The surface this binder covers runs along a helix of an SRPBCC domain-containing protein from Verminephrobacter aporrectodeae. At one end lie leucines and a tryptophan from a nearby loop. Alanine and proline occupy the middle, histidines and an arginine follow, and the start of the target's chain sits alongside.

Target sequence: MTKKITTRIQMDAPVNDVWAVLADFANYPSWNPFIVEISGQCTLGASLRIAVILQPPKRQTFEATLLTLVPAQSLAWRGSWKGSTWLFCGLHQFDLRSLPNARTELTHSETFSGLLSAPIFHSIRHDTERGFGAMNAALERHLCASST

Starting binder sequence: SDEEELEGLMRKYAELTEAYEDVAEQIDESRGDGDEEYKRRLRERLAELLEKMLEYIGKIMAVRARIAAQ

Here is the predicted structure of the unmutated complex.
């Protein structure tokens, strides 16, 4: 019983620049309106504490494990409720593809799993889609400002 | 056996989840103009399904705990 949200954006920035921003967890509060904080090391298998604003101004915090770390290609972490992936978990993924003319395509997705995934997905789907859109746009703006 | 009980509970739970998803999709399709009584009935059905799903989760967790204690 798997539910997925996928968004895509193309950015006028080289893939290594996009990666550098996504992998710099300490700097998320300065640009990211959705994922407002990530505490922990950007290393494979690391325990992370992640704060999101799903419905402003409410801040929600959860723990996650960094599962995928392939430079300039893929970053993913899995969050769960109280360590129980069986009840509810989300796999948050960023996938990058280099495009001609020093551009990048970001595929930004989350897959929801567990026994409670259907009702939780139903309750948060629209807010999550909005948050992903806001984050994707903010990332593009951040990269554009940096390249001027 | 506990394993057979768990399998039966999970099968029933999958049926409840499918029904929940069907009603949730109908709610999404009825956004915008429409019959408020119909929308109310759909939300009531969704709440009933969720209540049943939570009851089954409780039963599933209890059986899983018994299996883990063996």
């Amino acid at each position: 019983m798997t539910k997925k949200i996928t968004t895509r954006i193309q950015m006028d920035a080289p893939v290594n620049d996009v990666w550098a921003v996504l992998a710099d967890f300490a700097n998320y509060p300065s640009w990211n309106p959705f994922i407002v904080e990530i505490s922990g090391q950007c290393t494979l298998g690391a325990s992370l504490r992640i704060a999101v604003i799903l419905q402003p101004p409410k801040r929600q915090t959860f723990e996650a494990t960094l599962l995928t770390l392939v430079p300039a290609q893929s970053l993913a972490w899995r969050g769960s409720w109280k360590g129980s992936t069986w009840l509810f978990c989300g796999l948050h993924q960023f996938d990058l593809r280099s495009l001609p003319n020093a551009r990048t395509e970001l595929t930004h997705s989350e897959t929801f799993s567990g026994l409670l995934s259907a009702p939780i997905f139903h309750s948060i789907r629209h807010d999550t889609e909005r948050g992903f859109g806001a984050m994707n746009a903010a990332l593009e703006r951040h990269l554009c400002a940096s390249s001027t | 056996s506990d394993e057979e009980e768990l399998e039966g509970l999970m099968r029933k739970y999958a049926e409840l989840t499918e029904a929940y998803e069907d009603v949730a999709e109908q709610i999404d399709e009825s956004r915008g103009d429409g019959d408020e009584e119909y929308k109310r009935r759909l939300r009531e059905r969704l709440a009933e399904l969720l209540e049943k799903m939570l009851e089954y989760i409780g039963k599933i967790m209890a059986v899983r705990a018994r299996i883990a204690a063996q």

All structures and binding outcomes here come from computation, not experiment.

The binder is a 70-residue miniprotein that meets the target with two helices. From the first, M10 and Y13 rest on the target's L115, Y20 covers A118, P119 and H122, and E21 forms a salt bridge with K3. From the second, L50 and M53 meet P119, I57 meets L115 and L116, and M61 and R64 lie against W86.

Every change is made in the binder, and each variant is compared with its parent, the best design up to that point.

## Variant 1: positions 57 and 64

Changing I to M at position 57 and R to I at position 64 is predicted to reduce binding sharply. In the parent, I57 fits against the target's L115 and L116, while R64 lies on W86. Methionine is more flexible than isoleucine, and isoleucine lacks arginine's reach and charge, so either contact could suffer. The variant cannot be placed reliably on the target, which leaves the cause open.

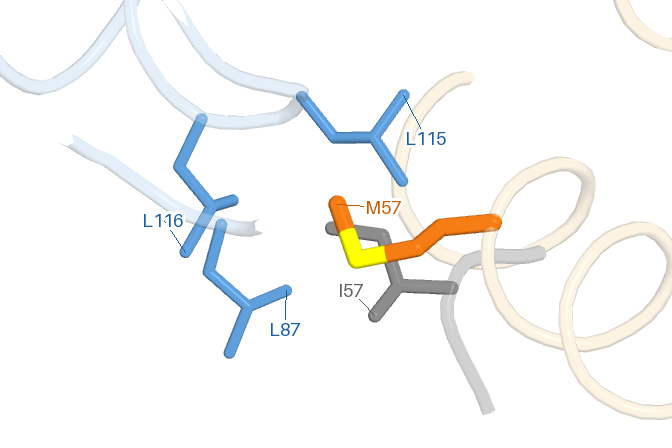
I to M at position 57 near the target's L87, L115 and L116, with the old side chain gray, the new one orange and target residues blue. Throughout, dashed lines are the polar contacts of just the one model drawn; a bond that most other predictions lack is treated as absent in the text.

## Variant 2: positions 21 and 31

After E to T at position 21 and R to A at position 31, the modelled interface is plausibly about as stable as before. T21 replaces the salt bridge to the target's K3 with a hydrogen bond and gives up the contact with A118. In the binder's loop, A31 loses arginine's hydrogen bond to H126. Neither original interaction seems indispensable here, but with no gain, the parent stays.

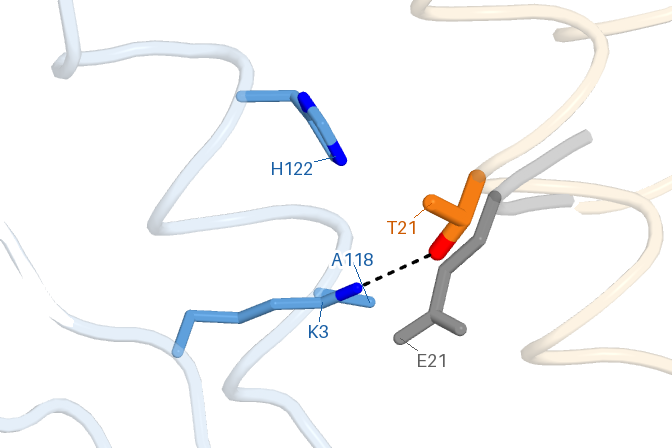
E to T at position 21, with the target's K3, A118 and H122.

## Variant 3: positions 20 and 60

With Y to R at position 20 and I to V at position 60, the binder is predicted to underperform the parent by a wide margin. No dependable binding arrangement emerges. Arginine replaces a ring with a charged chain over the target's largely nonpolar A118 and P119, a likely mismatch. The parent's I60 only grazes W86 and L115, but shortening it may matter too.

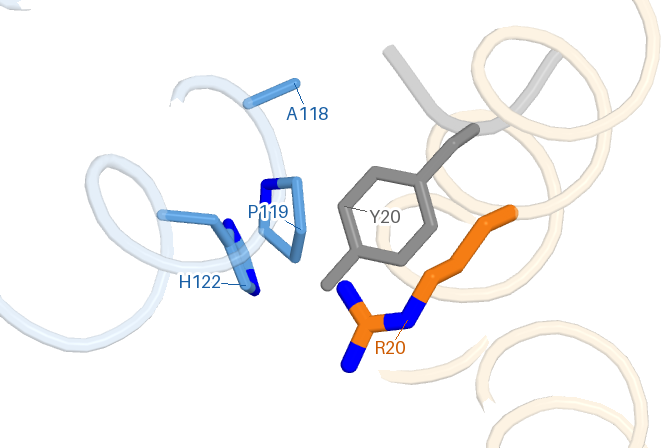
Y to R at position 20, with the target's A118, P119 and H122.

## Variant 4: positions 21 and 31

Introduced together, E to L at position 21 and R to H at position 31 are a major setback for predicted binding. The variant's position on the target is uncertain. Variant 2 tolerates substitutions at both sites, but its threonine still hydrogen bonds to the target's K3. Leucine cannot, which may be the difference, although H31 could also contribute.

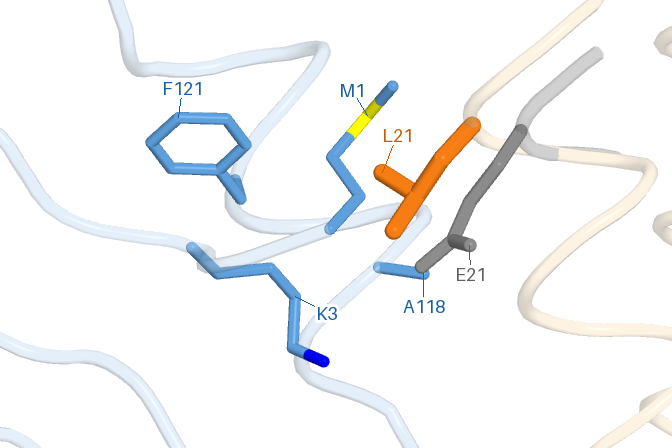
E to L at position 21, with the target's M1, K3, A118 and F121.

## Variant 5: positions 50 and 53

The variant with L to W at position 50 and M to Y at position 53 is expected to bind far less tightly than the parent. Both original side chains nestle against the target's P119. Two bulky rings may not fit around that proline, though the prediction offers no trustworthy complex in which to check.

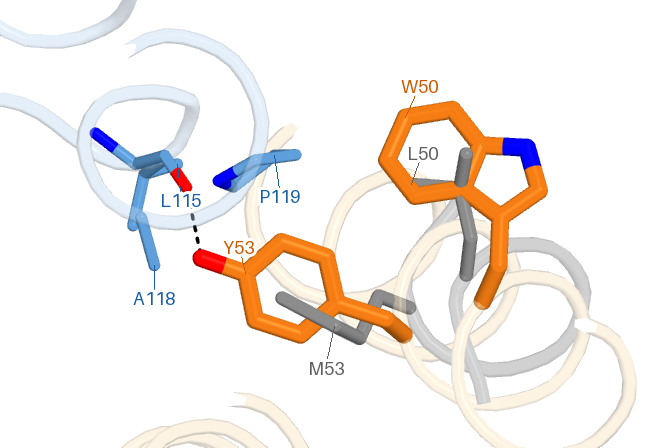
L to W at position 50 and M to Y at position 53, with the target's L115, A118 and P119.

## Variant 6: positions 60 and 64

Benchmarked against the parent, I to V at position 60 with R to Y at position 64 ranks much lower for predicted binding. Both sites face the target's W86, and the variant finds no convincing fit. Arginine can lay its flat, charged tip against a tryptophan ring, an arrangement that tyrosine may not reproduce. The shorter valine is an equally open suspect.

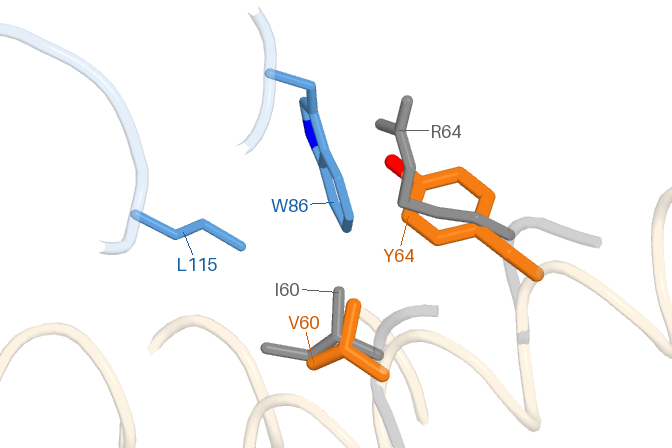
I to V at position 60 and R to Y at position 64, with the target's W86 and L115.

## Variant 7: positions 14 and 61

In this binder, A to G at position 14 and M to N at position 61 reduce predicted binding. Position 14 has no lasting target contact in either form, but glycine tends to destabilize helices. N61 still touches the target's W86, now offering a polar amide to the ring. Either could be the cost. Elsewhere, the binder's Y20 loses contact with H122.

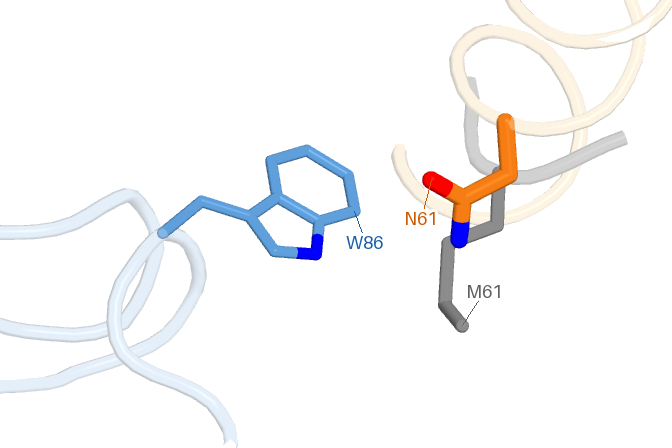
M to N at position 61, with the target's W86.

## Variant 8: positions 46 and 53

After L to F at position 46 and M to R at position 53, the predicted interface is plausibly far less stable. In the parent, L46 touches the target's H122 and M53 touches P119. Extra bulk at the first site or a charge beside the proline could spoil the fit, but the modelled placement is too uncertain to tell.

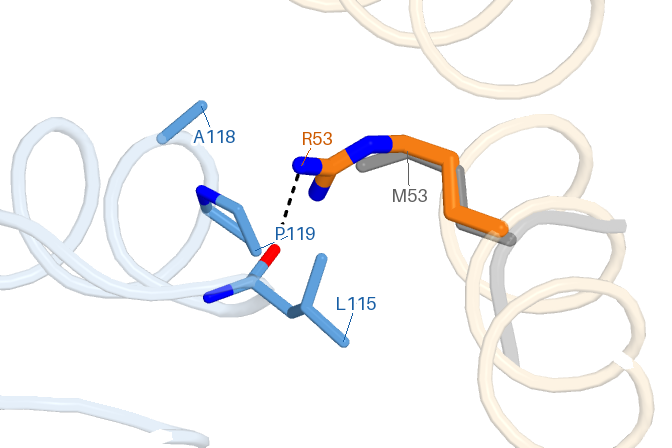
M to R at position 53, with the target's L115, A118 and P119.

## Variant 9: positions 17 and 28

With T to N at position 17 and D to N at position 28, the binder outperforms the parent in predicted binding. N17 keeps threonine's contact with the target's M1. D28 only brushes H122, R125 and H126, whereas N28 forms a hydrogen bond to H126. That bond is a plausible source of the gain, though the changes are not tested separately.

The binder's Y20 loses its H122 contact here too, so that loss need not be decisive. This variant becomes the parent.

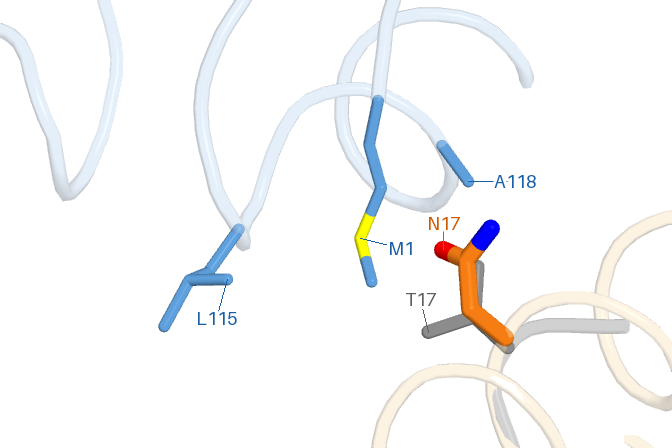
T to N at position 17, with the target's M1, L115 and A118.

## Variant 10: positions 25 and 50

Introducing E to D at position 25 and L to I at position 50 is a large setback for computed binding. The parent's E25 forms a salt bridge with the target's R125, while the shorter D25 merely skims H122. I50 keeps only a faint contact with P119. The binder's Y20 regains H122, but R31 no longer rests against H126. Both changes preserve chemical character, which suggests that reach and shape matter here.

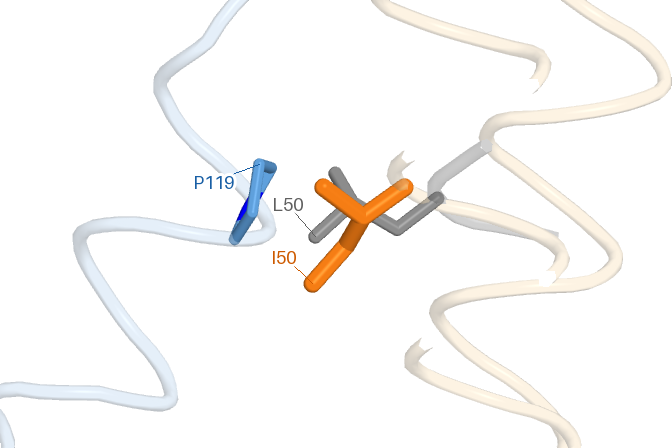
L to I at position 50, with the target's P119.

## Variant 11: positions 21 and 53

Carrying E to Q at position 21 and M to L at position 53, the binder may well bind less tightly than the parent, according to the prediction. Q21 still touches the target's A118 and trades the K3 salt bridge for a hydrogen bond. L53 stays on P119.

Farther away, the binder's M10 loses L115, Y13 and N17 lose M1, and M61 gains L87. Since a hydrogen bond to K3 suffices in variant 2, this apparent shift in seating may matter more than the lost charge.

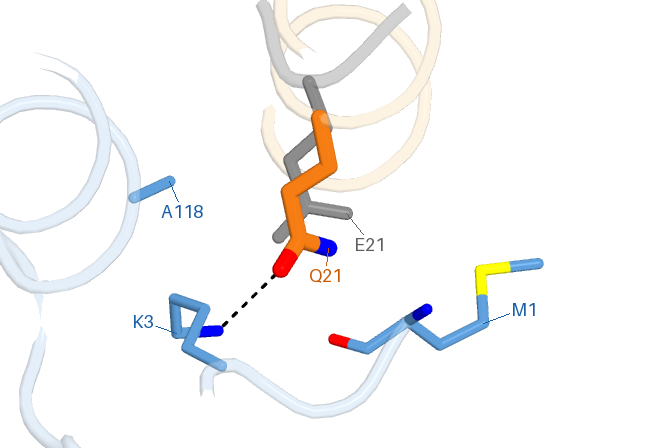
E to Q at position 21, with the target's M1, K3 and A118.

## Variant 12: positions 21 and 60

Compared with the parent, E to K at position 21 with I to V at position 60 ranks far lower in predicted binding. No reliable complex results. Lysine puts a positive charge opposite the target's K3, where repulsion is likely, and valine shortens a side chain that now touches L115. V60 has appeared in three badly ranked variants, always with another change, so its own effect remains unknown.

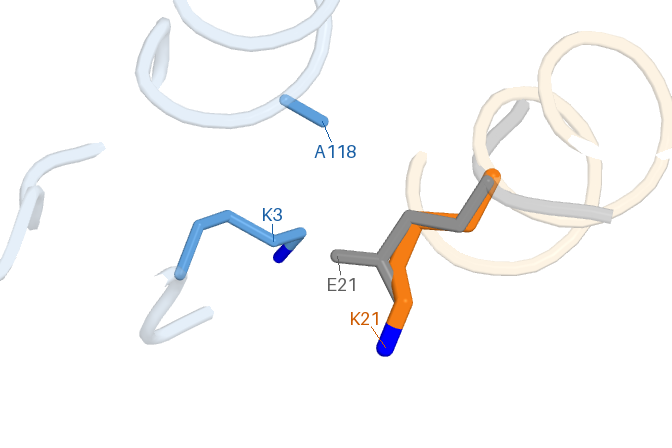
E to K at position 21, with the target's K3 and A118.

## Variant 13: positions 11 and 17

Changing R to K at position 11 and N to D at position 17 lowers predicted binding. Position 11 stays clear of the target. D17 gives up asparagine's contact with the target's M1 and forms a salt bridge with K3. Meanwhile, the binder's E21 leaves A118 and hydrogen bonds to H122, Y13 loses M1, and M53 loses P119. The new charge pair may come at the expense of nonpolar packing.

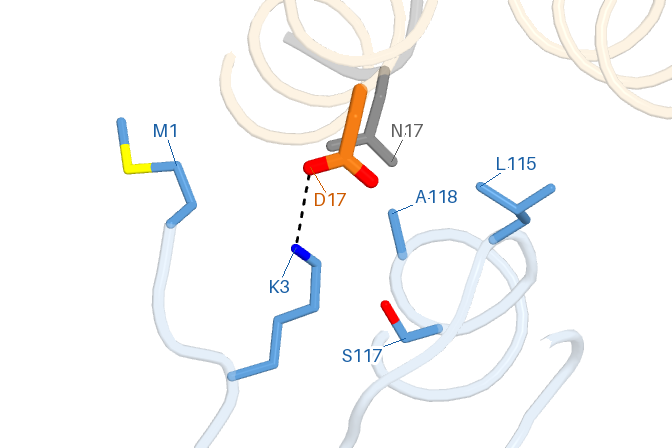
N to D at position 17, with the target's M1, K3, L115, S117 and A118.

## Variant 14: positions 5 and 61

After E to L at position 5 and M to A at position 61, the modelled interface is plausibly more stable. Position 5 makes no persistent target contact, and A61 still touches the target's W86, so the contacts do not explain the gain. Alanine is small, nonpolar and favors helices, which might suit this site better than methionine or the asparagine of variant 7. Both changes carry forward.

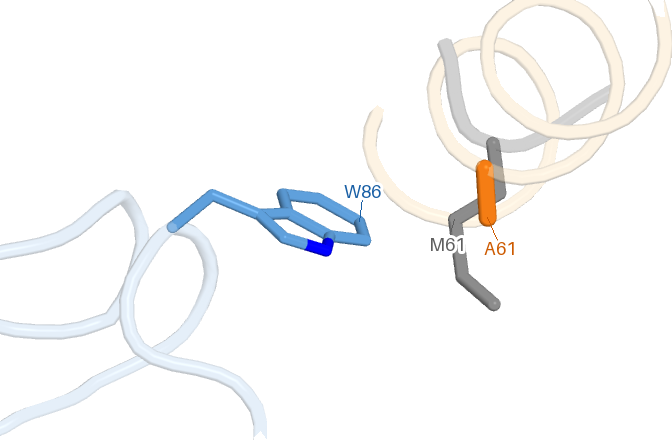
M to A at position 61, with the target's W86.

## Variant 15: positions 20 and 24

With Y to F at position 20 and A to S at position 24, the binder is predicted to outperform the parent. F20 keeps the ring against the target's A118 and P119 and also reaches H122. S24 retains alanine's contact with H122 and adds a hydrogen bond to it. The histidine now has both an aromatic neighbor and a small polar partner, and either may help. This is the new parent.

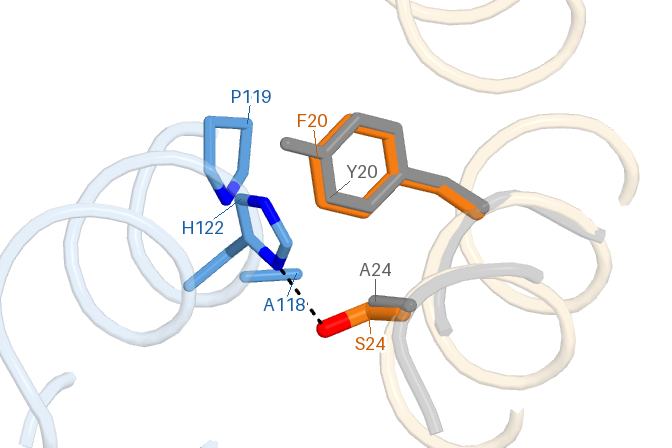
Y to F at position 20 and A to S at position 24, with the target's A118, P119 and H122.

## Variant 16: positions 21 and 31

Together, E to L at position 21 and R to Y at position 31 deal a heavy blow to predicted binding. L21 lies against the target's K3 and A118 but has no polar group for the lysine. Y31 loses arginine's hydrogen bond and contact with H126, and the binder's I60 slips off W86. As with variant 4, the tolerance of A31 in variant 2 points toward leucine, without clearing the new ring at position 31.

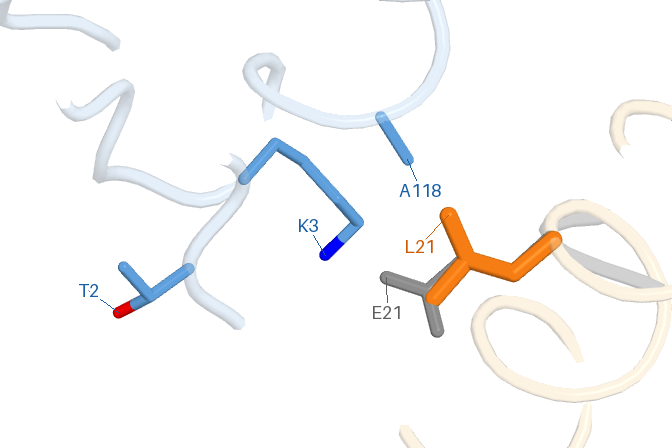
E to L at position 21, with the target's T2, K3 and A118.

## Variant 17: positions 20 and 24

The variant with F to W at position 20 and S to A at position 24 is expected to bind less tightly than the parent. W20 covers the same target residues as phenylalanine, but A24 loses the hydrogen bond to H122 and hardly reaches it. The binder's E25 loses its bridge to R125, I27 its contact with H122, and N28 its bond to H126, while I57 gains L87. The larger ring may pry this end of the interface open, or the serine may be needed to hold it.

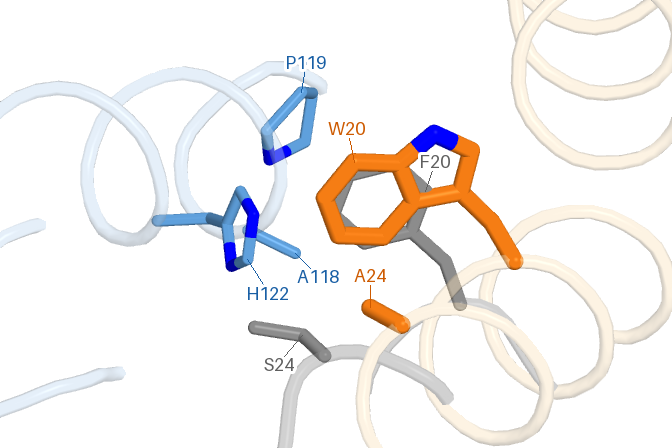
F to W at position 20 and S to A at position 24, with the target's A118, P119 and H122.

## Variant 18: positions 24 and 64

Set against the parent, S to N at position 24 with R to I at position 64 ranks much lower for computed binding. The prediction cannot settle on a placement. Asparagine may be too large for serine's spot beside the target's H122, and I64, as in variant 1, removes the arginine that lies on W86.

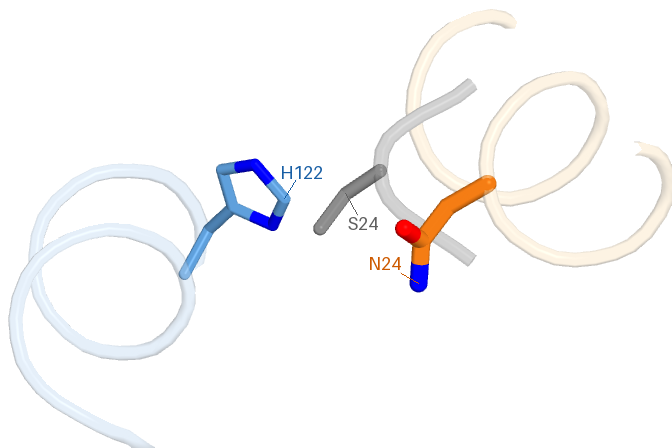
S to N at position 24, with the target's H122.

## What this target wants

The best design is variant 15, which combines L5, N17, F20, S24, N28 and A61. Its predicted binding is far better than the starting design's, and its interface is modelled with confidence.

Final binder sequence: SDEELLEGLMRKYAELNEAFEDVSEQINESRGDGDEEYKRRLRERLAELLEKMLEYIGKIAAVRARIAAQ

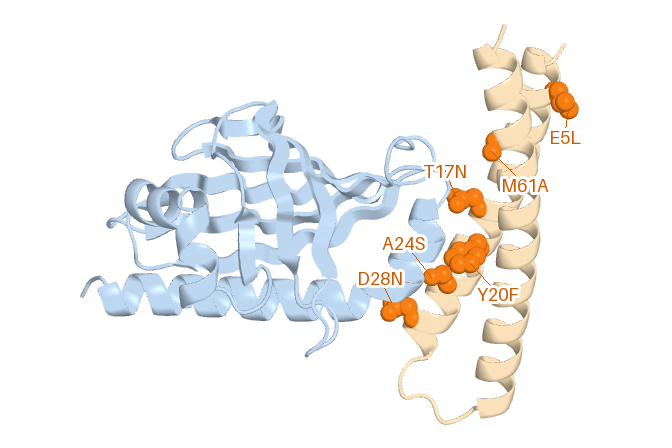
The final complex, with the target pale blue, the binder pale orange and side chains that differ from the start as orange spheres.

Because the changes come in pairs, preferences at single positions are inferences. The predictions favor a closely fitted nonpolar center: phenylalanine at binder position 20 over the target's A118, P119 and H122, with L50 and M53 against P119. Around the target's L115, they favor keeping M10, Y13, I57 and I60, with Y13 also hydrogen bonding to its backbone. Beside W86, they favor a small A61 and the long, charged R64.

Around that center, the predictions favor polar partners of the right length. Binder S24 and N28 hydrogen bond to the target's H122 and H126, E25 reaches R125, and a neutral N17 sits by M1. Position 21 suits a residue that can bond to K3, such as glutamate or threonine.

The changes to avoid, on these predictions, are extra bulk or positive charge around the target's P119, leucine or lysine opposite K3, and replacement of the binder's R64. Even conservative swaps at binder positions 25, 50 and 60 deserve caution, since each appears only in variants with much weaker predicted binding.